Substitutions in a minibinder against GrdX

The target was the GrdX protein from Eubacteriales.

Target sequence: MEMYLLVTNNRLCFEKYRDRVRVDYLEDGSYLDVLVRARDYVQKGSRIETHPMAGSIKPNQTPFRSVLLSDRKMDGDEVIENELMIEDAVLMTKKFLSDRPVRKWDESIVNDFRQVDLELISGAIDRVV

Starting binder: NKKEKKKRKRERKYKKKIIKILKRMIKKIENNEKLGMSEEEEKEVLEDLINAMKKTIEALEQL

Predicted starting complex, target first:
């Protein structure tokens, strides 16, 4: 039986999934903090289960990110692929943040970003779990 | 099979919700621009976000 871990800074994702999967909730964490935390898990052998959605919303535009991980066994090529995937994501995020900091949105827009992240991860969890 | 059909139905549901939210955000951002946003840099940032949301909507509608 596979074990799944959700790394998220989104309270809606924590609240919806806390009783269904293990959740590492970074309450005051940034988008980058979520990716760095996920990278730590991948370096310890975790598999990345979420794929980037089709879309162009950048890390300096949305404040929220959710990553689904698992303990599903990987071969050596898959380990390398997962490590490269998360390292590229962290690097790309740092590049976007160096170009422009995360914009301060009013709460209405922040709530909309929170909901988009929830719907994205919900689709991914339904595909995998 | 029955599992795959139910999975596709849920995926369509999530896609429709995401599209709805993105369209709502575009409207809110466009209305804010009408209320007197004058800085050229701020306008460029908002246009980039609106374009990213529109591309995301297009991708979801093709699936």
């Amino acid at each position: 039986m596979e074990m799944y871990l959700l790394v998220t800074n989104n309270r809606l994702c924590f609240e919806k999934y806390r009783d269904r999967v293990r959740v590492d909730y970074l309450e005051d964490g940034s988008y980058l903090d979520v990716l760095v935390r996920a990278r730590d898990y991948v370096q310890k052998g975790s598999r990345i289960e979420t794929h980037p959605m089709a879309g162009s919303i950048k890390p300096n535009q949305t404040p929220f990110r959710s990553v689904l991980l698992s303990d599903r066994k990987m071969d050596g090529d898959e380990v390398i692929e997962n490590e490269l995937m998360i390292e590229d994501a962290v690097l790309m995020t740092k590049k976007f943040l160096s170009d422009r900091p995360v914009r301060k949105w009013d709460e209405s827009i922040v709530n909309d970003f929170r909901q988009v992240d929830l719907e994205l991860i919900s689709g991914a969890i339904d595909r995998v779990v | 099979n029955k599992k795959e059909k139910k999975k596709r139905k849920r995926e369509r549901k999530y896609k429709k919700k995401i599209i709805k939210i993105l369209k709502r955000m575009i409207k809110k951002i466009e209305n804010n621009e009408k209320l007197g946003m004058s800085e050229e840099e701020e306008k460029e940032v908002l246009e980039d976000l609106i374009n990213a949301m529109k591309k995301t909507i297009e991708a979801l509608e093709q699936l």

All the structures and outcomes here were computed by a prediction model, not measured, and real binding may differ.

1. According to the structural model, the first substitution, N51I, left binding unaffected. Neither side chain at this position in the binder's second helix made steady contact with the target, which probably explains the indifference. The starting design was kept.

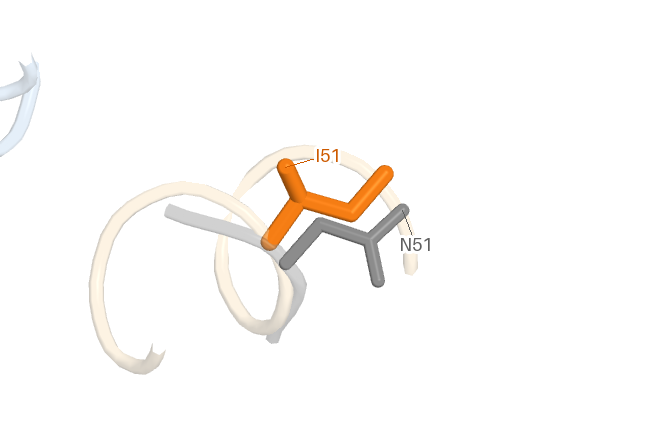
N51I, with the old side chain gray and the new one orange; target residues, blue in close-ups, are too distant to appear here. Only one of the repeated predictions is pictured each time, with dashes for its possible hydrogen bonds; some don't hold up in repeat predictions, and the text doesn't count them.

2. With the best design so far as the baseline, Y14R kept predicted affinity about level. Tyr14, in the binder's first helix, had rested against the target's Ser122, Gly123 and Asp126, hydrogen bonding to the last. Arginine formed salt bridges with the target's Glu119 and Asp126, apparently an even trade, and was not retained.

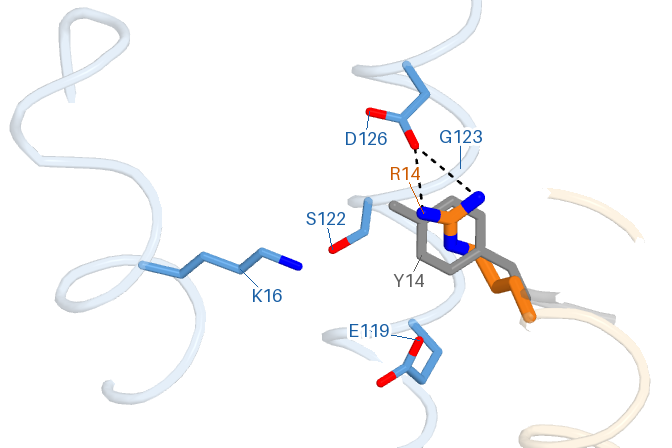
Y14R beside the target's Glu119, Ser122, Gly123 and Asp126.

3. Now, when it came to K7Y+E11W+Y14T, modelled binding stayed about where it was. The new rings on the first helix met the target's Gly123, Asp126 and Arg127, while threonine gave up the tyrosine's contacts and touched only target Glu119. Gains and losses may have cancelled, and nothing was carried forward.

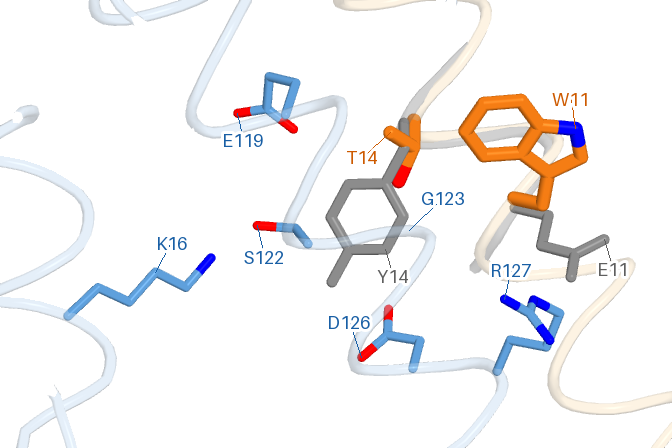
Y14T and E11W with the target's Glu119, Gly123, Asp126 and Arg127.

4. Predicted binding by the E11R+A52M+E58A variant trailed that of the best design so far. Binder position 11 lost touch with the target's Arg127, plausibly because both were now positive. On the second helix, Ala52 had sat against the target's Ser56 and Ile57, whereas methionine only grazed Ser56. Binder position 58 had no steady contact either way. The blame could not be assigned to one substitution.

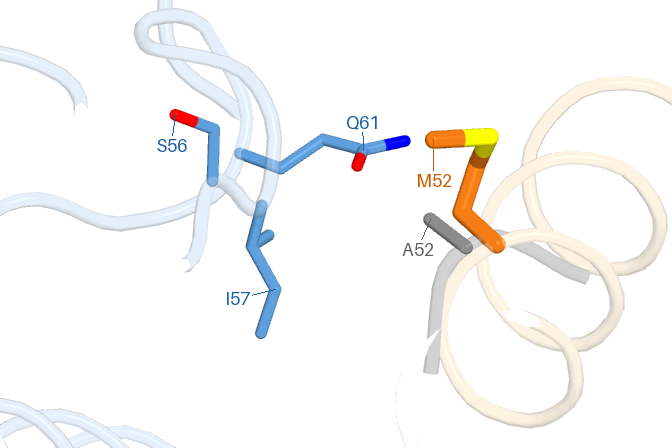
A52M near the target's Ser56, Ile57 and Gln61.

5. The model's verdict on R10K was essentially unaltered binding. The binder's Arg10 had formed a salt bridge with the target's Asp126, which lysine scarcely reached. That bridge therefore seemed dispensable, although arginine stayed.

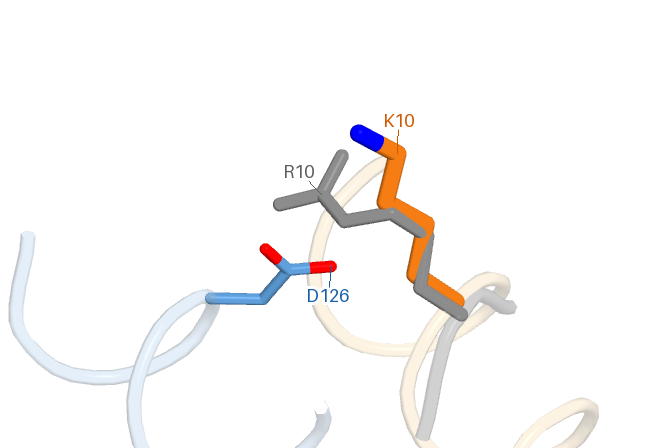
R10K and the target's Asp126.

6. The Y14F+K17E+I21Y variant was expected to bind less strongly than the best design so far. Phenylalanine preserved the ring's packing but lost the hydrogen bond to target Asp126, and glutamate put a negative charge beside target Glu119. The binder's Ile21 had spanned the target's Asp112, Gln115 and Val116, but tyrosine kept only Gln115. Any of these first-helix changes could have hurt.

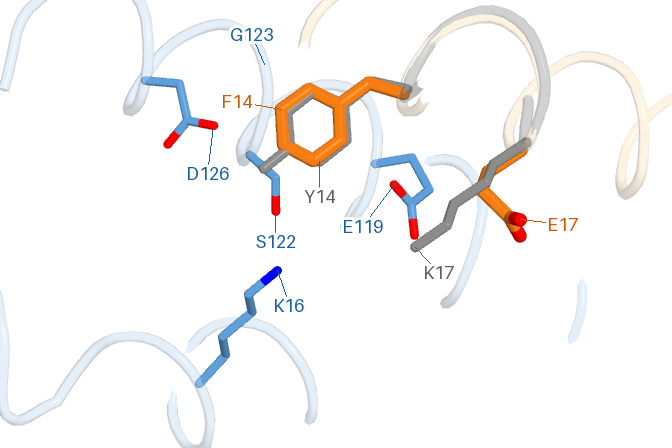
Y14F and K17E facing the target's Glu119, Ser122, Gly123 and Asp126.

7. According to the model, K28W made little difference to binding. The binder's Lys28 had a hydrogen bond to the target's Ser108 and a salt bridge to its Asp112. Tryptophan lost both but lay against target Asp106 and Ile109, so packing perhaps compensated. Lysine remained.

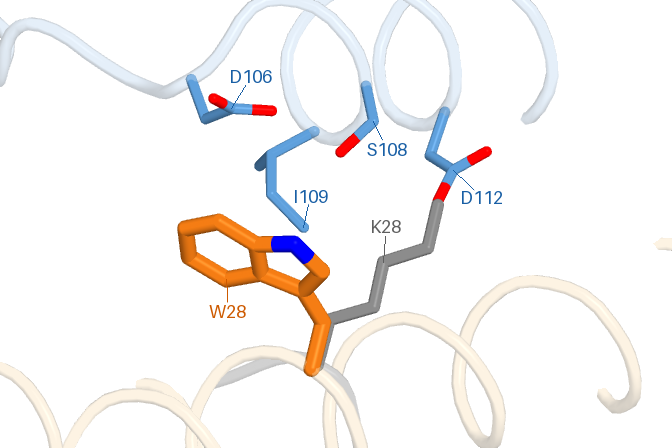
K28W among the target's Asp106, Ser108, Ile109 and Asp112.

8. Against the best design so far, still the starting sequence, V45N held computed affinity near baseline. On the second helix, asparagine kept valine's contact with the target's Arg100 and added a hydrogen bond. Packing lost elsewhere, on target Phe113 and Ile57, may have offset this. It was not adopted.

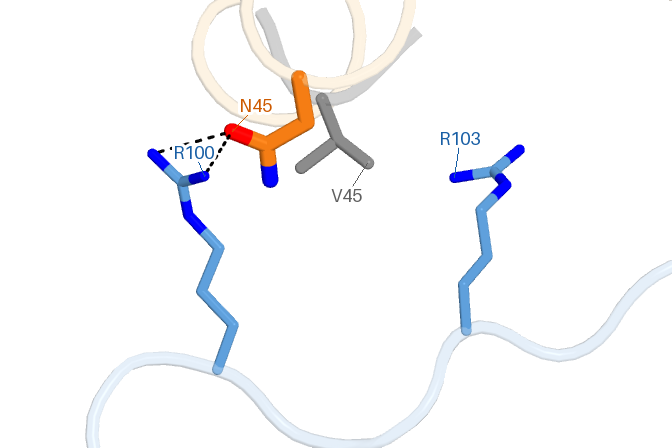
V45N with the target's Arg100 and Arg103.

9. With M25I+M37L+D48S, predicted binding got better, and all three were carried forward. On the first helix, Ile25 touched the target's Asp112 and Phe113, as methionine had. Binder loop position 37 lost a faint contact with target Arg103, and position 48 on the second helix brushed target Lys58 instead of Gln61. A less flexible side chain at 25 might have helped, but the contacts did not explain the gain, and no substitution was tested alone.

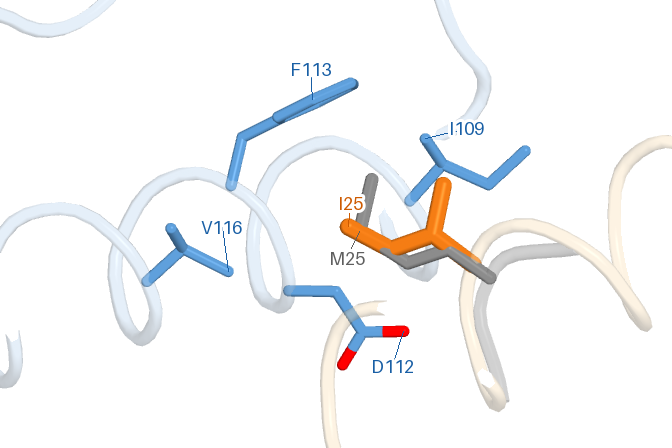
M25I against the target's Ile109, Asp112, Phe113 and Val116.

10. Modelled binding by I25V+A52S+T56N fell far behind that of the new best design. Valine, one carbon smaller, no longer reached the target's Phe113. On the second helix, serine made no steady contact, and asparagine lost threonine's hydrogen bond to target Ser56. Loosening two regions together may account for the large drop.

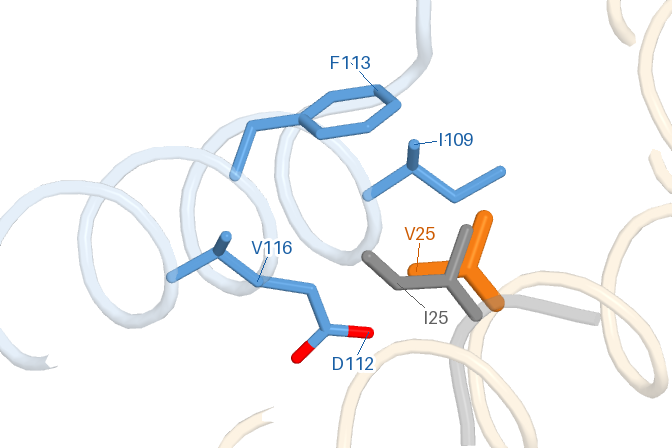
I25V with the target's Ile109, Asp112, Phe113 and Val116.

11. For V45I, the model returned impaired binding. Isoleucine met the target's Arg100 just as valine had, while the neighbouring binder residue Leu46 lost contact with target Arg103. Since asparagine had been tolerated earlier, a bulkier side chain branching near the backbone may have fitted awkwardly. Other contacts were gained, however, so the cause remained unclear.

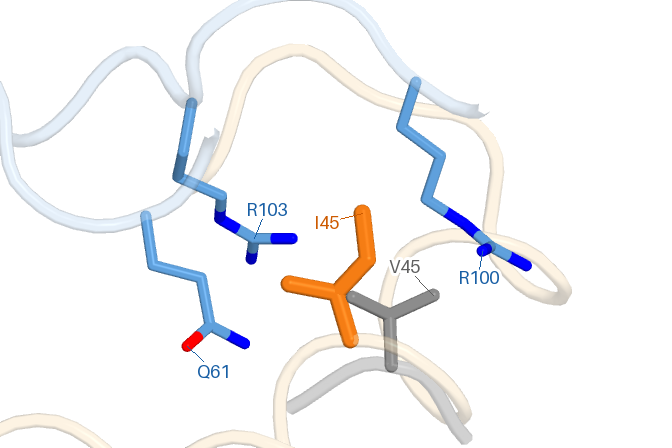
V45I beside the target's Gln61, Arg100 and Arg103.

12. The K7W+I18R+I25Y variant was predicted to bind far less strongly than the best design so far. It could not be placed reliably on the target, so only the old contacts offered clues. The binder's Ile18 had lain against target Glu119 and Leu120, and its Ile25 against target Asp112 and Phe113, while its Lys7 hardly touched the target. Burying a charge at 18 or crowding a ring into 25 could have disrupted the fit.

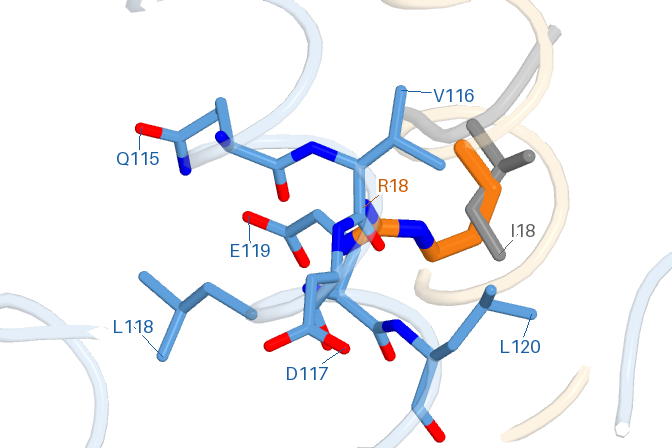
I18R, with the variant laid onto the earlier design's pose, near the target's Val116, Glu119 and Leu120.

13. According to the structural model, K17G+R24L+L46M greatly decreased binding. Glycine removed a contact with target Glu119 and may have destabilized the first helix, while leucine forfeited a salt bridge to target Asp112. The binder's Leu46 had nestled against the target's Arg103 and Trp105, but methionine only skimmed Arg103. The separate costs could not be resolved.

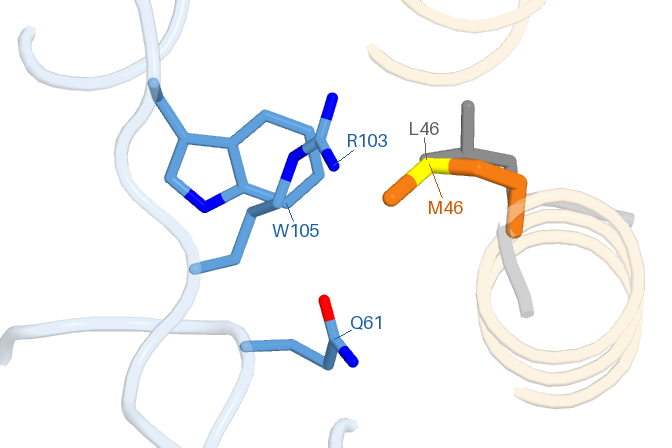
L46M near the target's Gln61, Arg103 and Trp105.

14. Relative to the best design so far, I21A lowered predicted affinity. Isoleucine had covered Asp112, Gln115 and Val116 on the target's helix, whereas alanine barely reached two of them. This single substitution suggested that the site needed more hydrophobic bulk than a methyl group, though the tyrosine in round 6 hinted that shape mattered too.

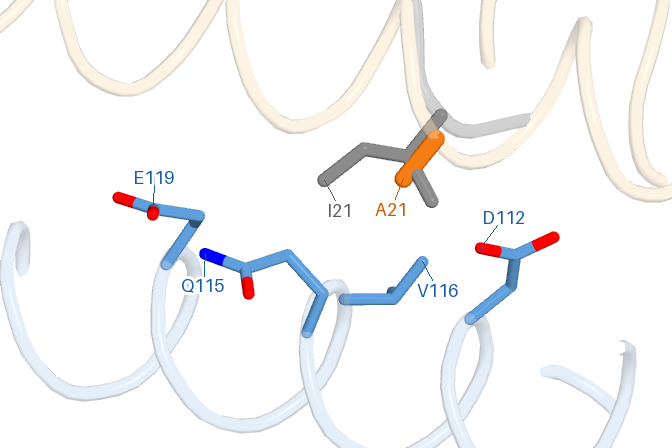
I21A opposite the target's Asp112, Gln115 and Val116.

15. When Y14R came up again, now on the round 9 design, computed binding stayed much the same. Arginine once more bridged to the target's Glu119 and Asp126 while lying along its Ser122 and Gly123. This acid-flanked patch seemed to accept a ring or a long positive side chain, and tyrosine was kept.

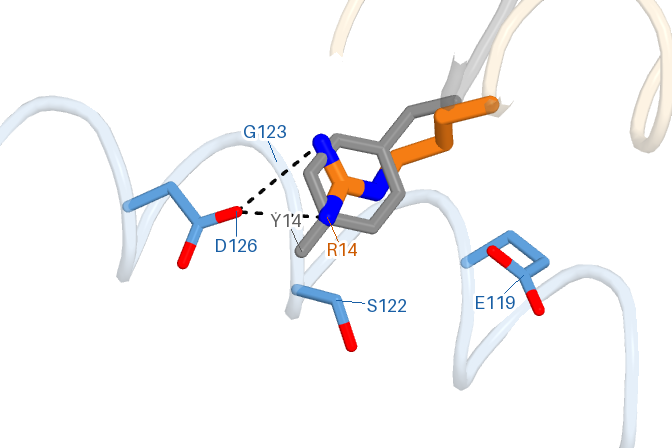
Y14R alongside the target's Glu119, Ser122, Gly123 and Asp126.

16. Expected binding by K7E+Y14R+I21A fell short of the best design so far. Binder position 7 remained marginal, and Arg14 paired with target Asp126 as the binder's Arg10 lost that bridge. Alanine again left target Asp112 and Val116 almost untouched. Given rounds 14 and 15, I21A was the likeliest cause.

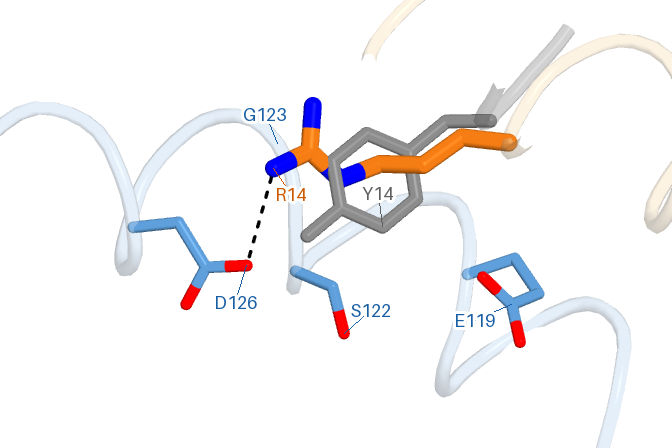
Y14R with the target's Glu119, Ser122, Gly123 and Asp126.

17. The model's answer for A52L was greatly improved binding, and the substitution was kept. Alanine had only grazed the target's Ser56, whereas the binder's Leu52 made a backbone hydrogen bond to it and packed against target Ile57. The second helix also shifted its contacts, with binder Glu42 and Leu46 leaving target Arg103, and binder Val45 leaving target Arg100. On the first helix, Glu11 and Lys17 gained salt bridges to target Arg127 and Glu119, respectively. Leucine probably reseated the binder by fitting the target's loop in a way that methionine and serine, each tried with other substitutions, had not.

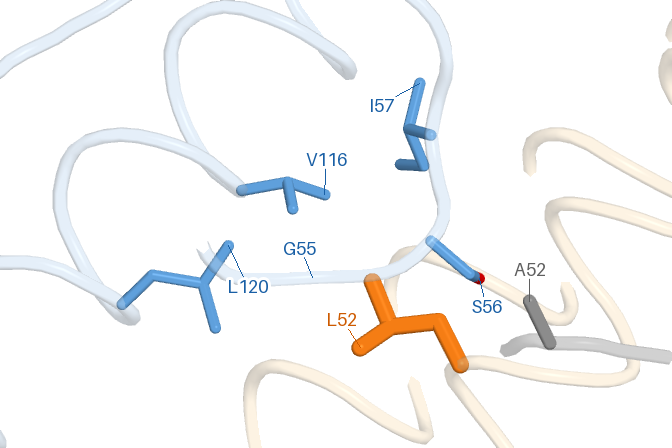
A52L, with the old binder laid onto the new pose, near the target's Gly55, Ser56, Ile57, Val116 and Leu120.

The best design overall carried M25I+M37L+D48S+A52L. Its interface was modelled with confidence, and its predicted binding was far better than at the start.

Final binder: NKKEKKKRKRERKYKKKIIKILKRIIKKIENNEKLGLSEEEEKEVLESLINLMKKTIEALEQL

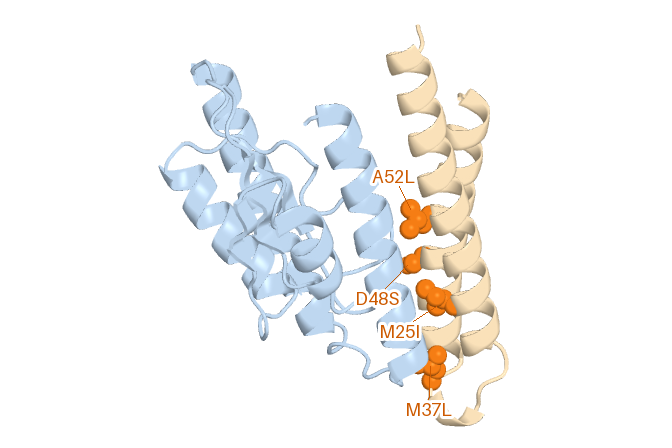
The final complex, with the target pale blue, the binder pale orange and side chains that differ from the start as orange spheres.

So what did this target want? The predictions favored a hydrophobic core of medium-sized, branched side chains. On the binder's first helix, Ile18, Ile21 and Ile25 met the target's Leu120, Val116 and Phe113. On the second, Leu49 and Leu52 covered target Ile57, with Leu52 giving the clearest gain. The binder's Ile29, Leu37 and Val45 gathered around target Trp105.

Around that core, the favored design had complementary charges: binder Lys17, Arg24 and Lys28 faced target Glu119 and Asp112, and binder Glu41 and Glu44 faced target Arg100. Binder positions 10, 14 and 28 tolerated some change, and extra salt bridges alone did not ensure a gain. The predictions argued against shrinking binder position 21 or putting isoleucine at 45. Less certainly, because the substitutions came in groups, they disfavored a charge at 18, rings at 21 or 25, valine at 25, glutamate or glycine at 17, and giving up the binder's Arg24, Leu46 or Thr56.